Engineer: The site on this DUF302 domain-containing protein mixes a strand's backbone hydrogen-bonding groups with greasy side chains and lysines. A binder has to compensate for the water it displaces from the polar parts while fitting the nonpolar ones.

The target is: MQKVEQELQKEGFKILTTIDAQAKFKEKLDIDFPKYMILGACNPKLAHKAISTEWNIGLLLPCNVIVYEKNNKVWVGIMKPTAAMSSVENEALEGLASEVEAKLKRTFDNI

The starting 80-residue minibinder is: SGMYRRVLRRLQRLRREGTDSLAEVEEALEEAEEFLRVTEPYRDLPRYRRMRREILRLADKLIIEFWSRRGVWLIAIPLN

Here is the predicted structure of the unmutated complex.
């Protein structure tokens, strides 16, 4: 968990939102659930550029990161920005998506 | 054992074929988990330790590769 946040911060991403699904399912549904976190990571400069380029892209922000335990391992996952933005047919975002993806690739390589 | 070879071959085939079926991936992972559960008493024997490690490795690669084709990066970090 802390390693994910540390590596994100090296690339300018801050965690703005946190959903503790295990705690929420216990609180709201009284269900015992494995550890599962959903994190919203945002690089403010890149987010500002993205929204300025395609106003409704906020529907796809922030970059969601999942962290969960399964089979005695910690799994960390993220959707590739280029895959996430493929449904938005705005060519002006292609460079930005690639830049974000490069930053997140470095983050994932160092966890 | 026959179970080891059966599970191993299915994992290898699904990886080689690049399946788009989550159901097939989940079935193969369930079989891998069953193999690990059945062989837990023998985990310290060298042959079984090697087989269990290989099954785990292939199972992780299968799910990581499946999701990579769907635009998702996954990584697994052992707790130990």
């Amino acid at each position: 968990m802390q390693k994910v946040e540390q590596e994100l911060q090296k690339e300018g991403f801050k965690i703005l939102t946190t959903i503790d699904a295990q705690a929420k399912f216990k609180e709201k549904l009284d269900i015992d659930f494995p550890k599962y976190m959903i994190l919203g990571a945002c690089n403010p400069k890149l987010a500002h550029k993205a929204i300025s380029t395609e106003w409704n892209i906020g529907l796809l922000l922030p970059c969601n990161v999942i962290v969960y335990e399964k089979n005695n391992k910690v799994w960390v996952g993220i959707m590739k920005p280029t895959a996430a933005m493929s449904s938005v047919e705005n060519e002006a975002l292609e460079g930005l998506a690639s830049e974000v993806e490069a930053k997140l690739k470095r983050t994932f390589d160092n966890i | 054992s026959g179970m080891y070879r059966r599970v191993l071959r299915r994992l290898q085939r699904l990886r080689r074929e690049g399946t788009d079926s989550l159901a097939e991936v989940e079935e193969a992972l369930e079989e891998a988990e069953e193999f690990l559960r059945v062989t837990e008493p023998y985990r310290d024997l060298p042959r079984y330790r090697r087989m269990r490690r290989e099954i785990l490795r292939l199972a992780d690669k299968l799910i990581i590769e499946f999701w990579s084709r769907r635009g998702v990066w996954l990584i697994a970090i052992p707790l130990n």

Analyst: All structures and outcomes here are computed, and none has been measured. The binder pairs its strand with the target's Val74 to Ile78 stretch and rests its third helix on target Trp75.

Engineer: What does V72N do? Binder Val72, in the strand, lies against target Met79.

Analyst: It is predicted to weaken binding greatly. No reliable pose emerges, but a polar amide probably suits methionine poorly.

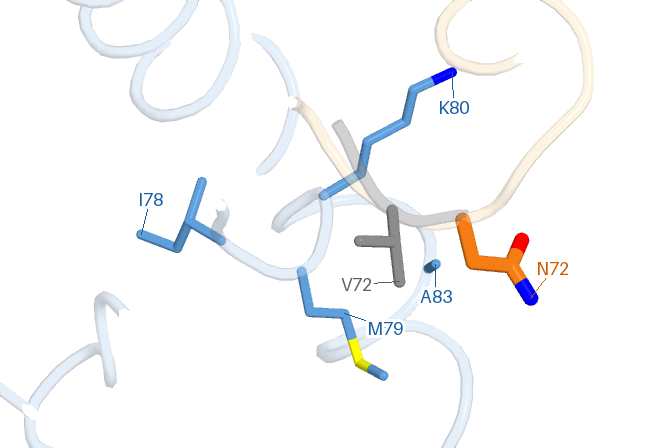
V72N near target Met79, with the old side chain gray, the new one orange and target residues blue. These views use one predicted model apiece and draw its polar contacts as dashes; some don't hold up in repeat predictions, and the text doesn't count them.

Engineer: And G71W? The binder's loop residue Gly71 shares a backbone hydrogen bond with target Lys80.

Analyst: Predicted affinity decreases sharply, and the binder's placement becomes uncertain. The loop may need glycine's flexibility or small size.

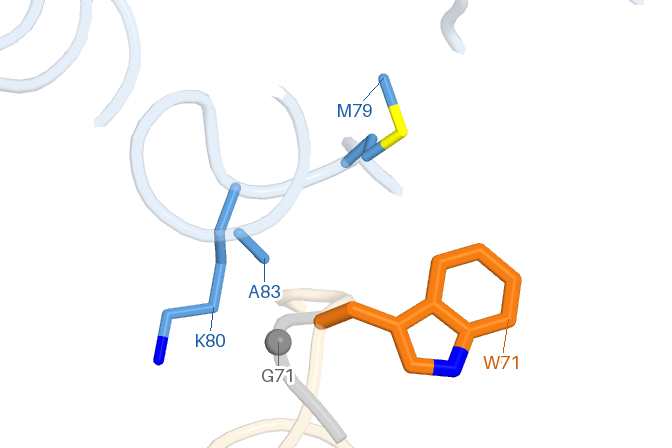
G71W beside target Met79, Lys80 and Ala83.

Engineer: What about S68Y with G71Q? Besides Gly71's bond, Ser68 in the binder's third helix grazes target Lys80.

Analyst: This mutant underperforms badly in silico, with no dependable pose. Losing glycine again is a plausible cause, though the edits aren't separated.

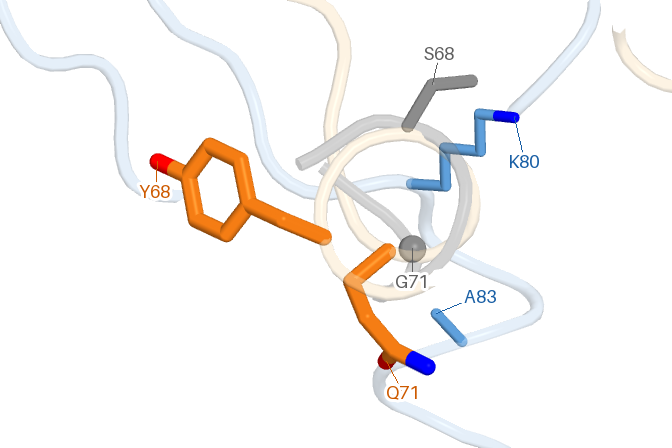
S68Y and G71Q near target Lys80 and Ala83.

Engineer: Binder Leu56, also in the third helix, just brushes target Lys73. How does L56K fare?

Analyst: Predicted affinity is essentially unchanged, so the start remains the working design. The new lysine hardly reaches target Lys73, perhaps limiting repulsion.

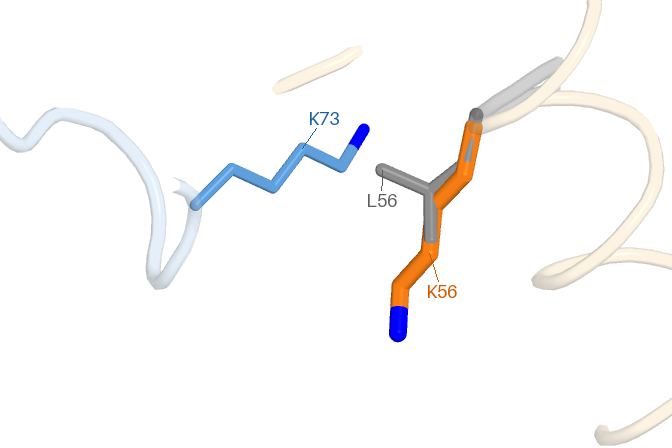
L56K beside target Lys73.

Engineer: And L56E, at that same marginal contact?

Analyst: It is predicted to strengthen binding and is carried forward. Contact stays minimal, but glutamate may attract the positive target Lys73 over a distance.

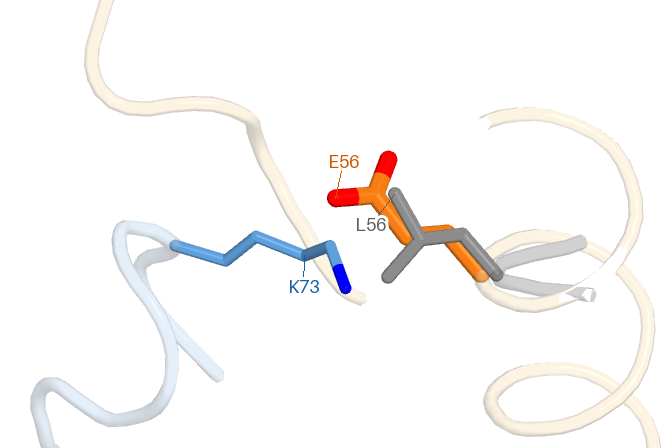
L56E beside target Lys73.

Engineer: What of L29V with W73I? Leu29, in the binder's second helix, has no steady target contact. Its strand residue Trp73 bonds to target Ile78's backbone and touches target Ile78, Lys80, Glu101, Leu104, Lys105 and Phe108.

Analyst: The pair outperforms the working design in silico, and both edits stay. Ile73 retains all but the Glu101 and Leu104 contacts, while binder Leu74 now meets target Trp75 and binder Ile77 meets target Ile111. A smaller, strand-favoring residue may seat the strand better, but neither edit can be credited alone.

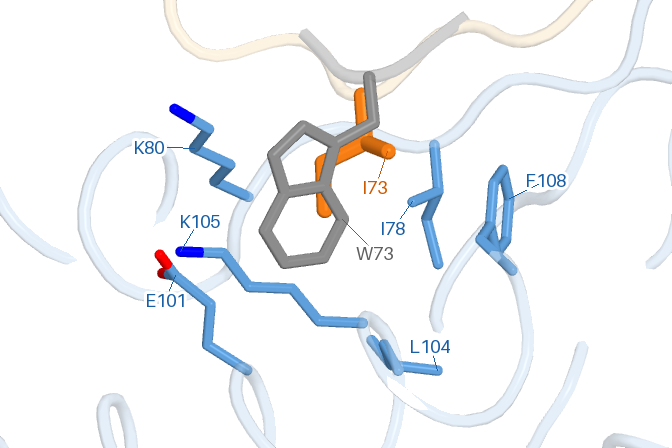
W73I among target Ile78, Lys80, Lys105 and Phe108.

Engineer: How about L79Q? The binder's loop residue Leu79 touches target Glu69, Asn72, Lys73 and Val74, with a backbone bond to Asn72.

Analyst: It performs comparably in silico and isn't kept. Glutamine hydrogen-bonds to target Glu69 and holds the other contacts, so the new bond may only repay the cost of shedding water.

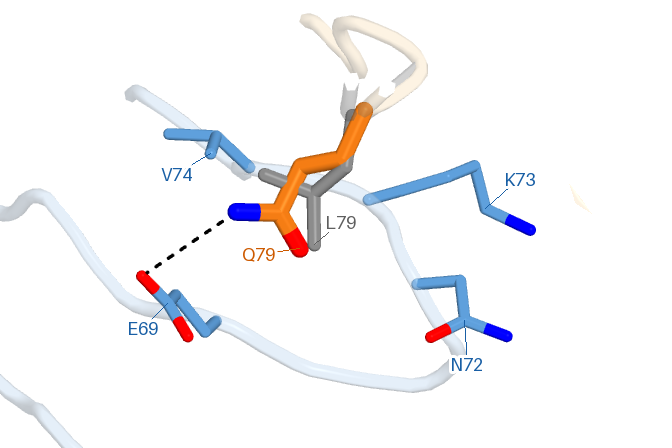
L79Q with target Glu69, Asn72, Lys73 and Val74.

Engineer: Take I63N with L74W. Binder Ile63, in the third helix, and Leu74, in the strand, both lean on target Trp75.

Analyst: This is expected to be a much weaker binder. Without a trustworthy pose, I can't distinguish crowding by tryptophan from a poor fit of asparagine.

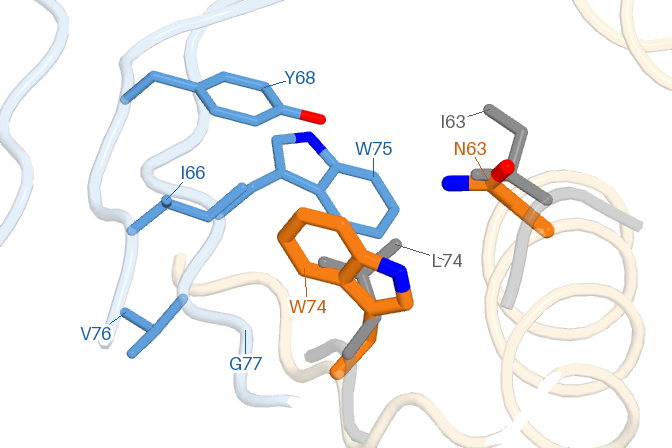
I63N and L74W near target Ile66, Tyr68 and Trp75.

Engineer: What if I63K alone changes that contact with target Trp75?

Analyst: Predicted binding holds level, and Ile63 stays. Lysine hydrogen-bonds to target Tyr68 and still lies on the tryptophan, its methylenes probably standing in for isoleucine.

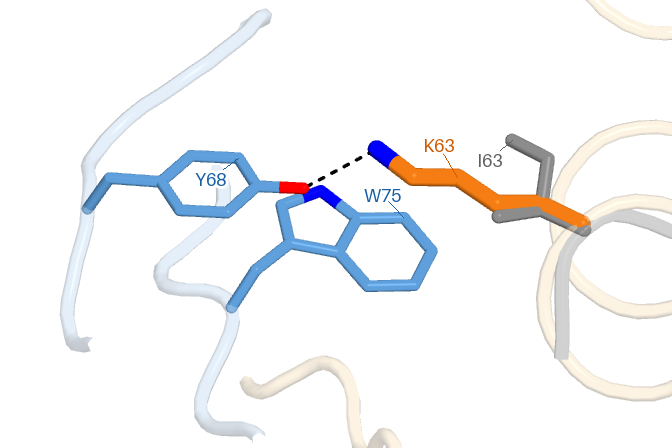
I63K with target Tyr68 and Trp75.

Engineer: And I75T? Binder Ile75, mid-strand, pairs with target Val76's backbone and nestles against target Val76, Phe108 and Ile111.

Analyst: It is predicted to destabilize the complex. Threonine keeps the backbone bond but packs only against Phe108, and binder Leu74 loses target Trp75. This nonpolar patch seems to need a larger, greasier side chain.

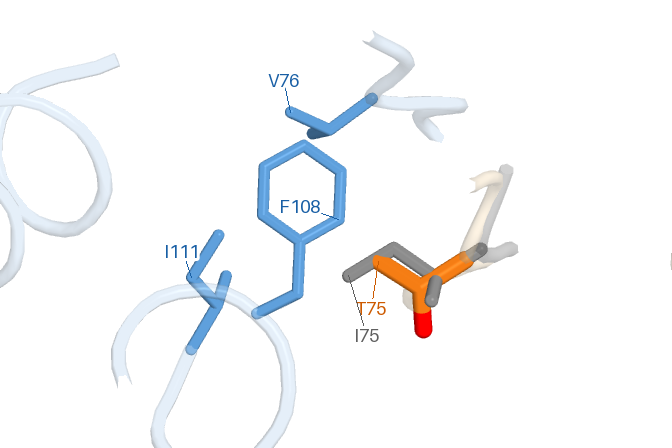
I75T among target Val76, Phe108 and Ile111.

Engineer: Glu33, in the binder's second helix, touches and hydrogen-bonds to target Asn71. What happens with E33Q?

Analyst: Predicted affinity increases, so Gln33 joins the working design. It touches Asn71 without the hydrogen bond. Removing the charge might help, but the contacts don't explain the gain.

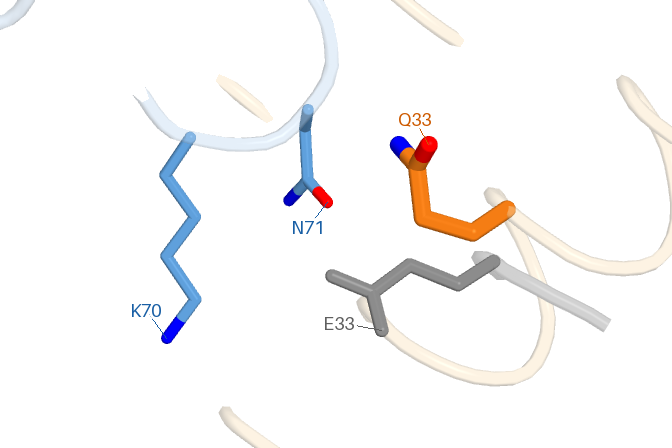
E33Q near target Lys70 and Asn71.

Engineer: Back at binder Ile63, against target Trp75, what does I63T do?

Analyst: It makes no appreciable difference in silico and is set aside. Threonine still reaches the ring, suggesting that a smaller residue suffices.

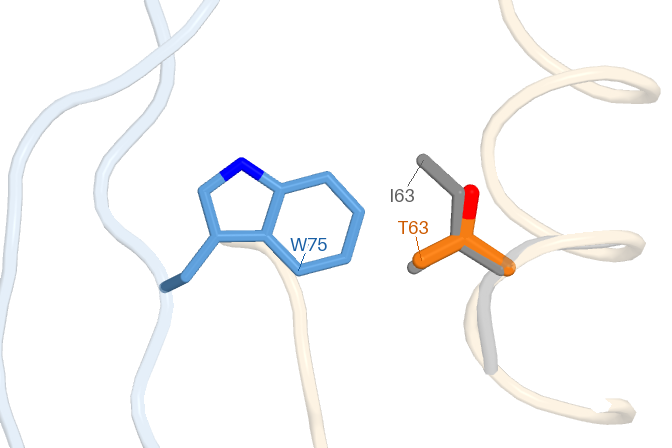
I63T beside target Trp75.

Engineer: And I73M? Binder Ile73 contacts target Ile78, Lys80, Lys105 and Phe108.

Analyst: The mutant is expected to bind about equally, so Ile73 remains. Methionine keeps the backbone bond to Ile78 but stops packing against it, while binder Ser68 gains hydrogen bonds to target Lys80. These changes may cancel.

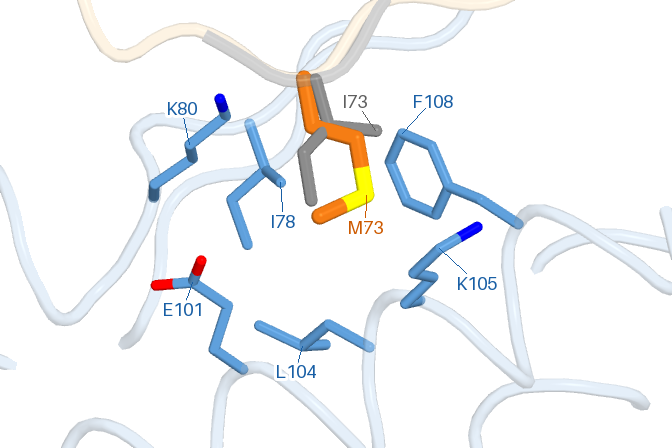
I73M among target Ile78, Lys80, Lys105 and Phe108.

Engineer: What about S68Y by itself, where serine only skims target Lys80?

Analyst: Predicted affinity hardly moves, and the edit is dropped. Tyr68 lies against Lys80 and makes a backbone hydrogen bond to it, but binder Val72 loses target Met79, possibly an even trade. This points to G71Q in the earlier pair, although the background differs.

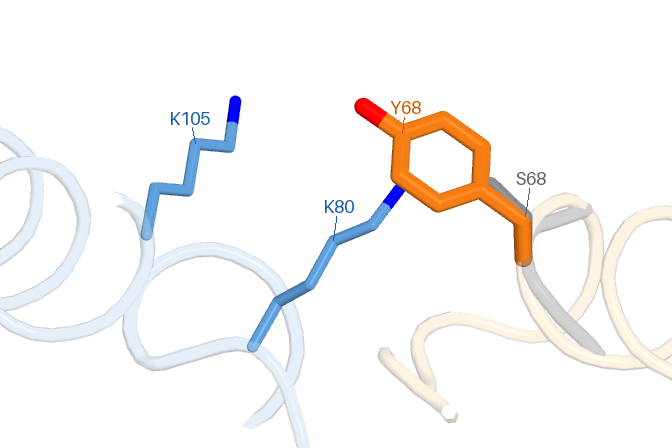
S68Y near target Lys80 and Lys105.

Engineer: How does L79K compare? Binder Leu79 currently touches target Asn72, Lys73 and Val74.

Analyst: It roughly ties in silico. Lysine forms a salt bridge with target Glu69, perhaps offset by losing the Val74 contact and the backbone bond to Asn72.

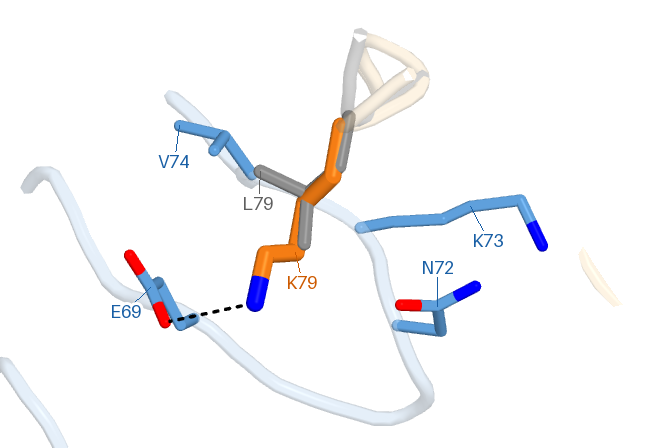
L79K with target Glu69, Asn72, Lys73 and Val74.

Engineer: And L79R, starting from those same leucine contacts?

Analyst: Predicted binding is again similar, so Leu79 stays. Arginine makes the same exchange as lysine, apparently with no net benefit.

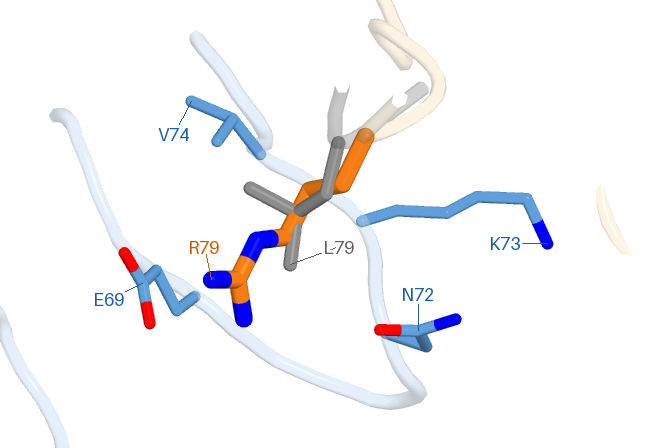
L79R with target Glu69, Asn72, Lys73 and Val74.

Engineer: Consider V29L with V72I. Binder Val29 grazes target Asn71, and binder Val72 sits on target Met79.

Analyst: Together they are predicted to weaken binding. Leu29 makes no lasting contact, and Ile72 only brushes target Ile78, Met79 and Lys80. Isoleucine may fit less snugly, though reverting position 29 could also matter.

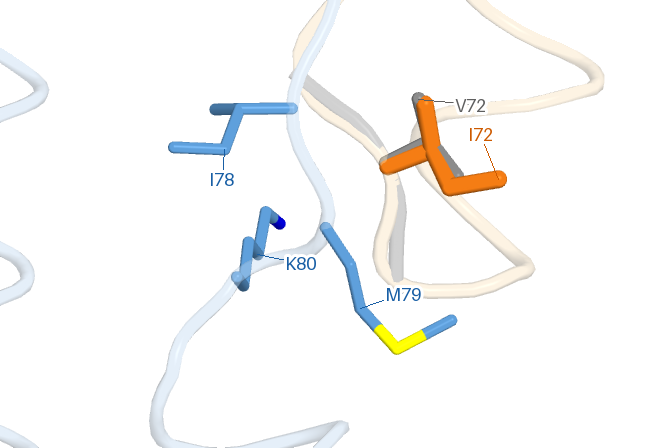
V72I near target Ile78, Met79 and Lys80.

Engineer: What does L74Y do to the binder leucine resting on target Trp75?

Analyst: It is predicted to destabilize the complex severely. Yet tyrosine touches target Ile66, Tyr68, Trp75, Val76 and Gly77 and hydrogen-bonds to that Tyr68, while binder Ser68 bonds to target Lys80. These contacts don't explain the loss. A bulky ring may strain the strand pairing, which would also fit the mutant containing L74W.

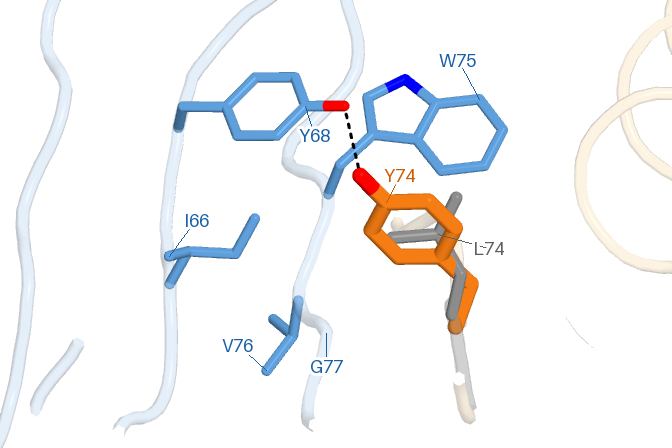
L74Y among target Ile66, Tyr68, Trp75, Val76 and Gly77.

Engineer: And I63T with S68A? Binder Ile63 meets target Trp75, and binder Ser68 scarcely reaches target Lys80.

Analyst: Predicted affinity stays about the same, and neither edit is kept. Both contacts persist, suggesting tolerant positions.

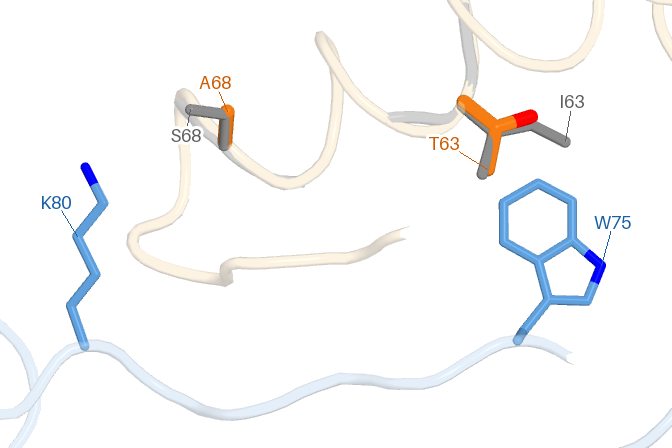
I63T and S68A near target Trp75 and Lys80.

Engineer: Which design comes out best overall?

Analyst: The working design carrying L29V, E33Q, L56E and W73I is expected to be a far stronger binder than the start. Its interface is confidently modelled, with binder Glu56 and Asp60 both forming salt bridges to target Lys73.

Its sequence is: SGMYRRVLRRLQRLRREGTDSLAEVEEAVEEAQEFLRVTEPYRDLPRYRRMRREIERLADKLIIEFWSRRGVILIAIPLN

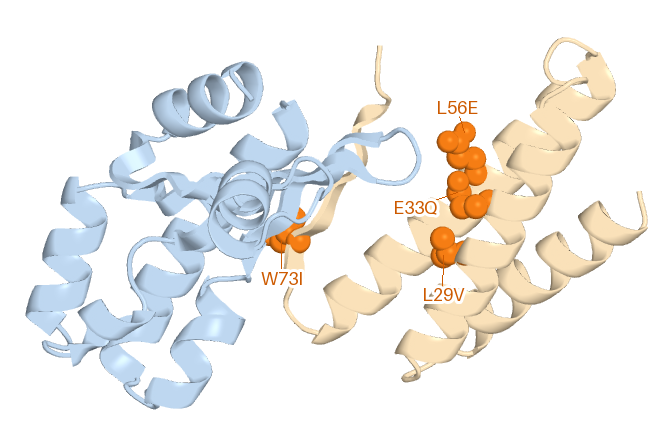
The final complex, with the target pale blue, the binder pale orange and side chains that differ from the start as orange spheres.

Engineer: So what does this target want from a binder?

Analyst: The predictions favor a strand and flanking loops that bond to the backbone of target Asn72, Val74, Val76, Ile78 and Lys80. Binder Gly71 leads into medium-sized nonpolar side chains: valine at 72 on target Met79, isoleucine or methionine at 73 by target Phe108, leucine at 74 on target Trp75, and isoleucine at 75 against target Val76, Phe108 and Ile111.

On the binder's helices, they favor acidic residues near target Lys73, glutamine at 33 beside target Asn71, and positions 63 and 64 covering target Trp75. Binder positions 63, 68 and 79 accept several side chains, though extra polar bonds there bring no predicted gain. The predictions argue against replacing Gly71, putting polar residues at 72 or 75, or placing large aromatic rings at 74.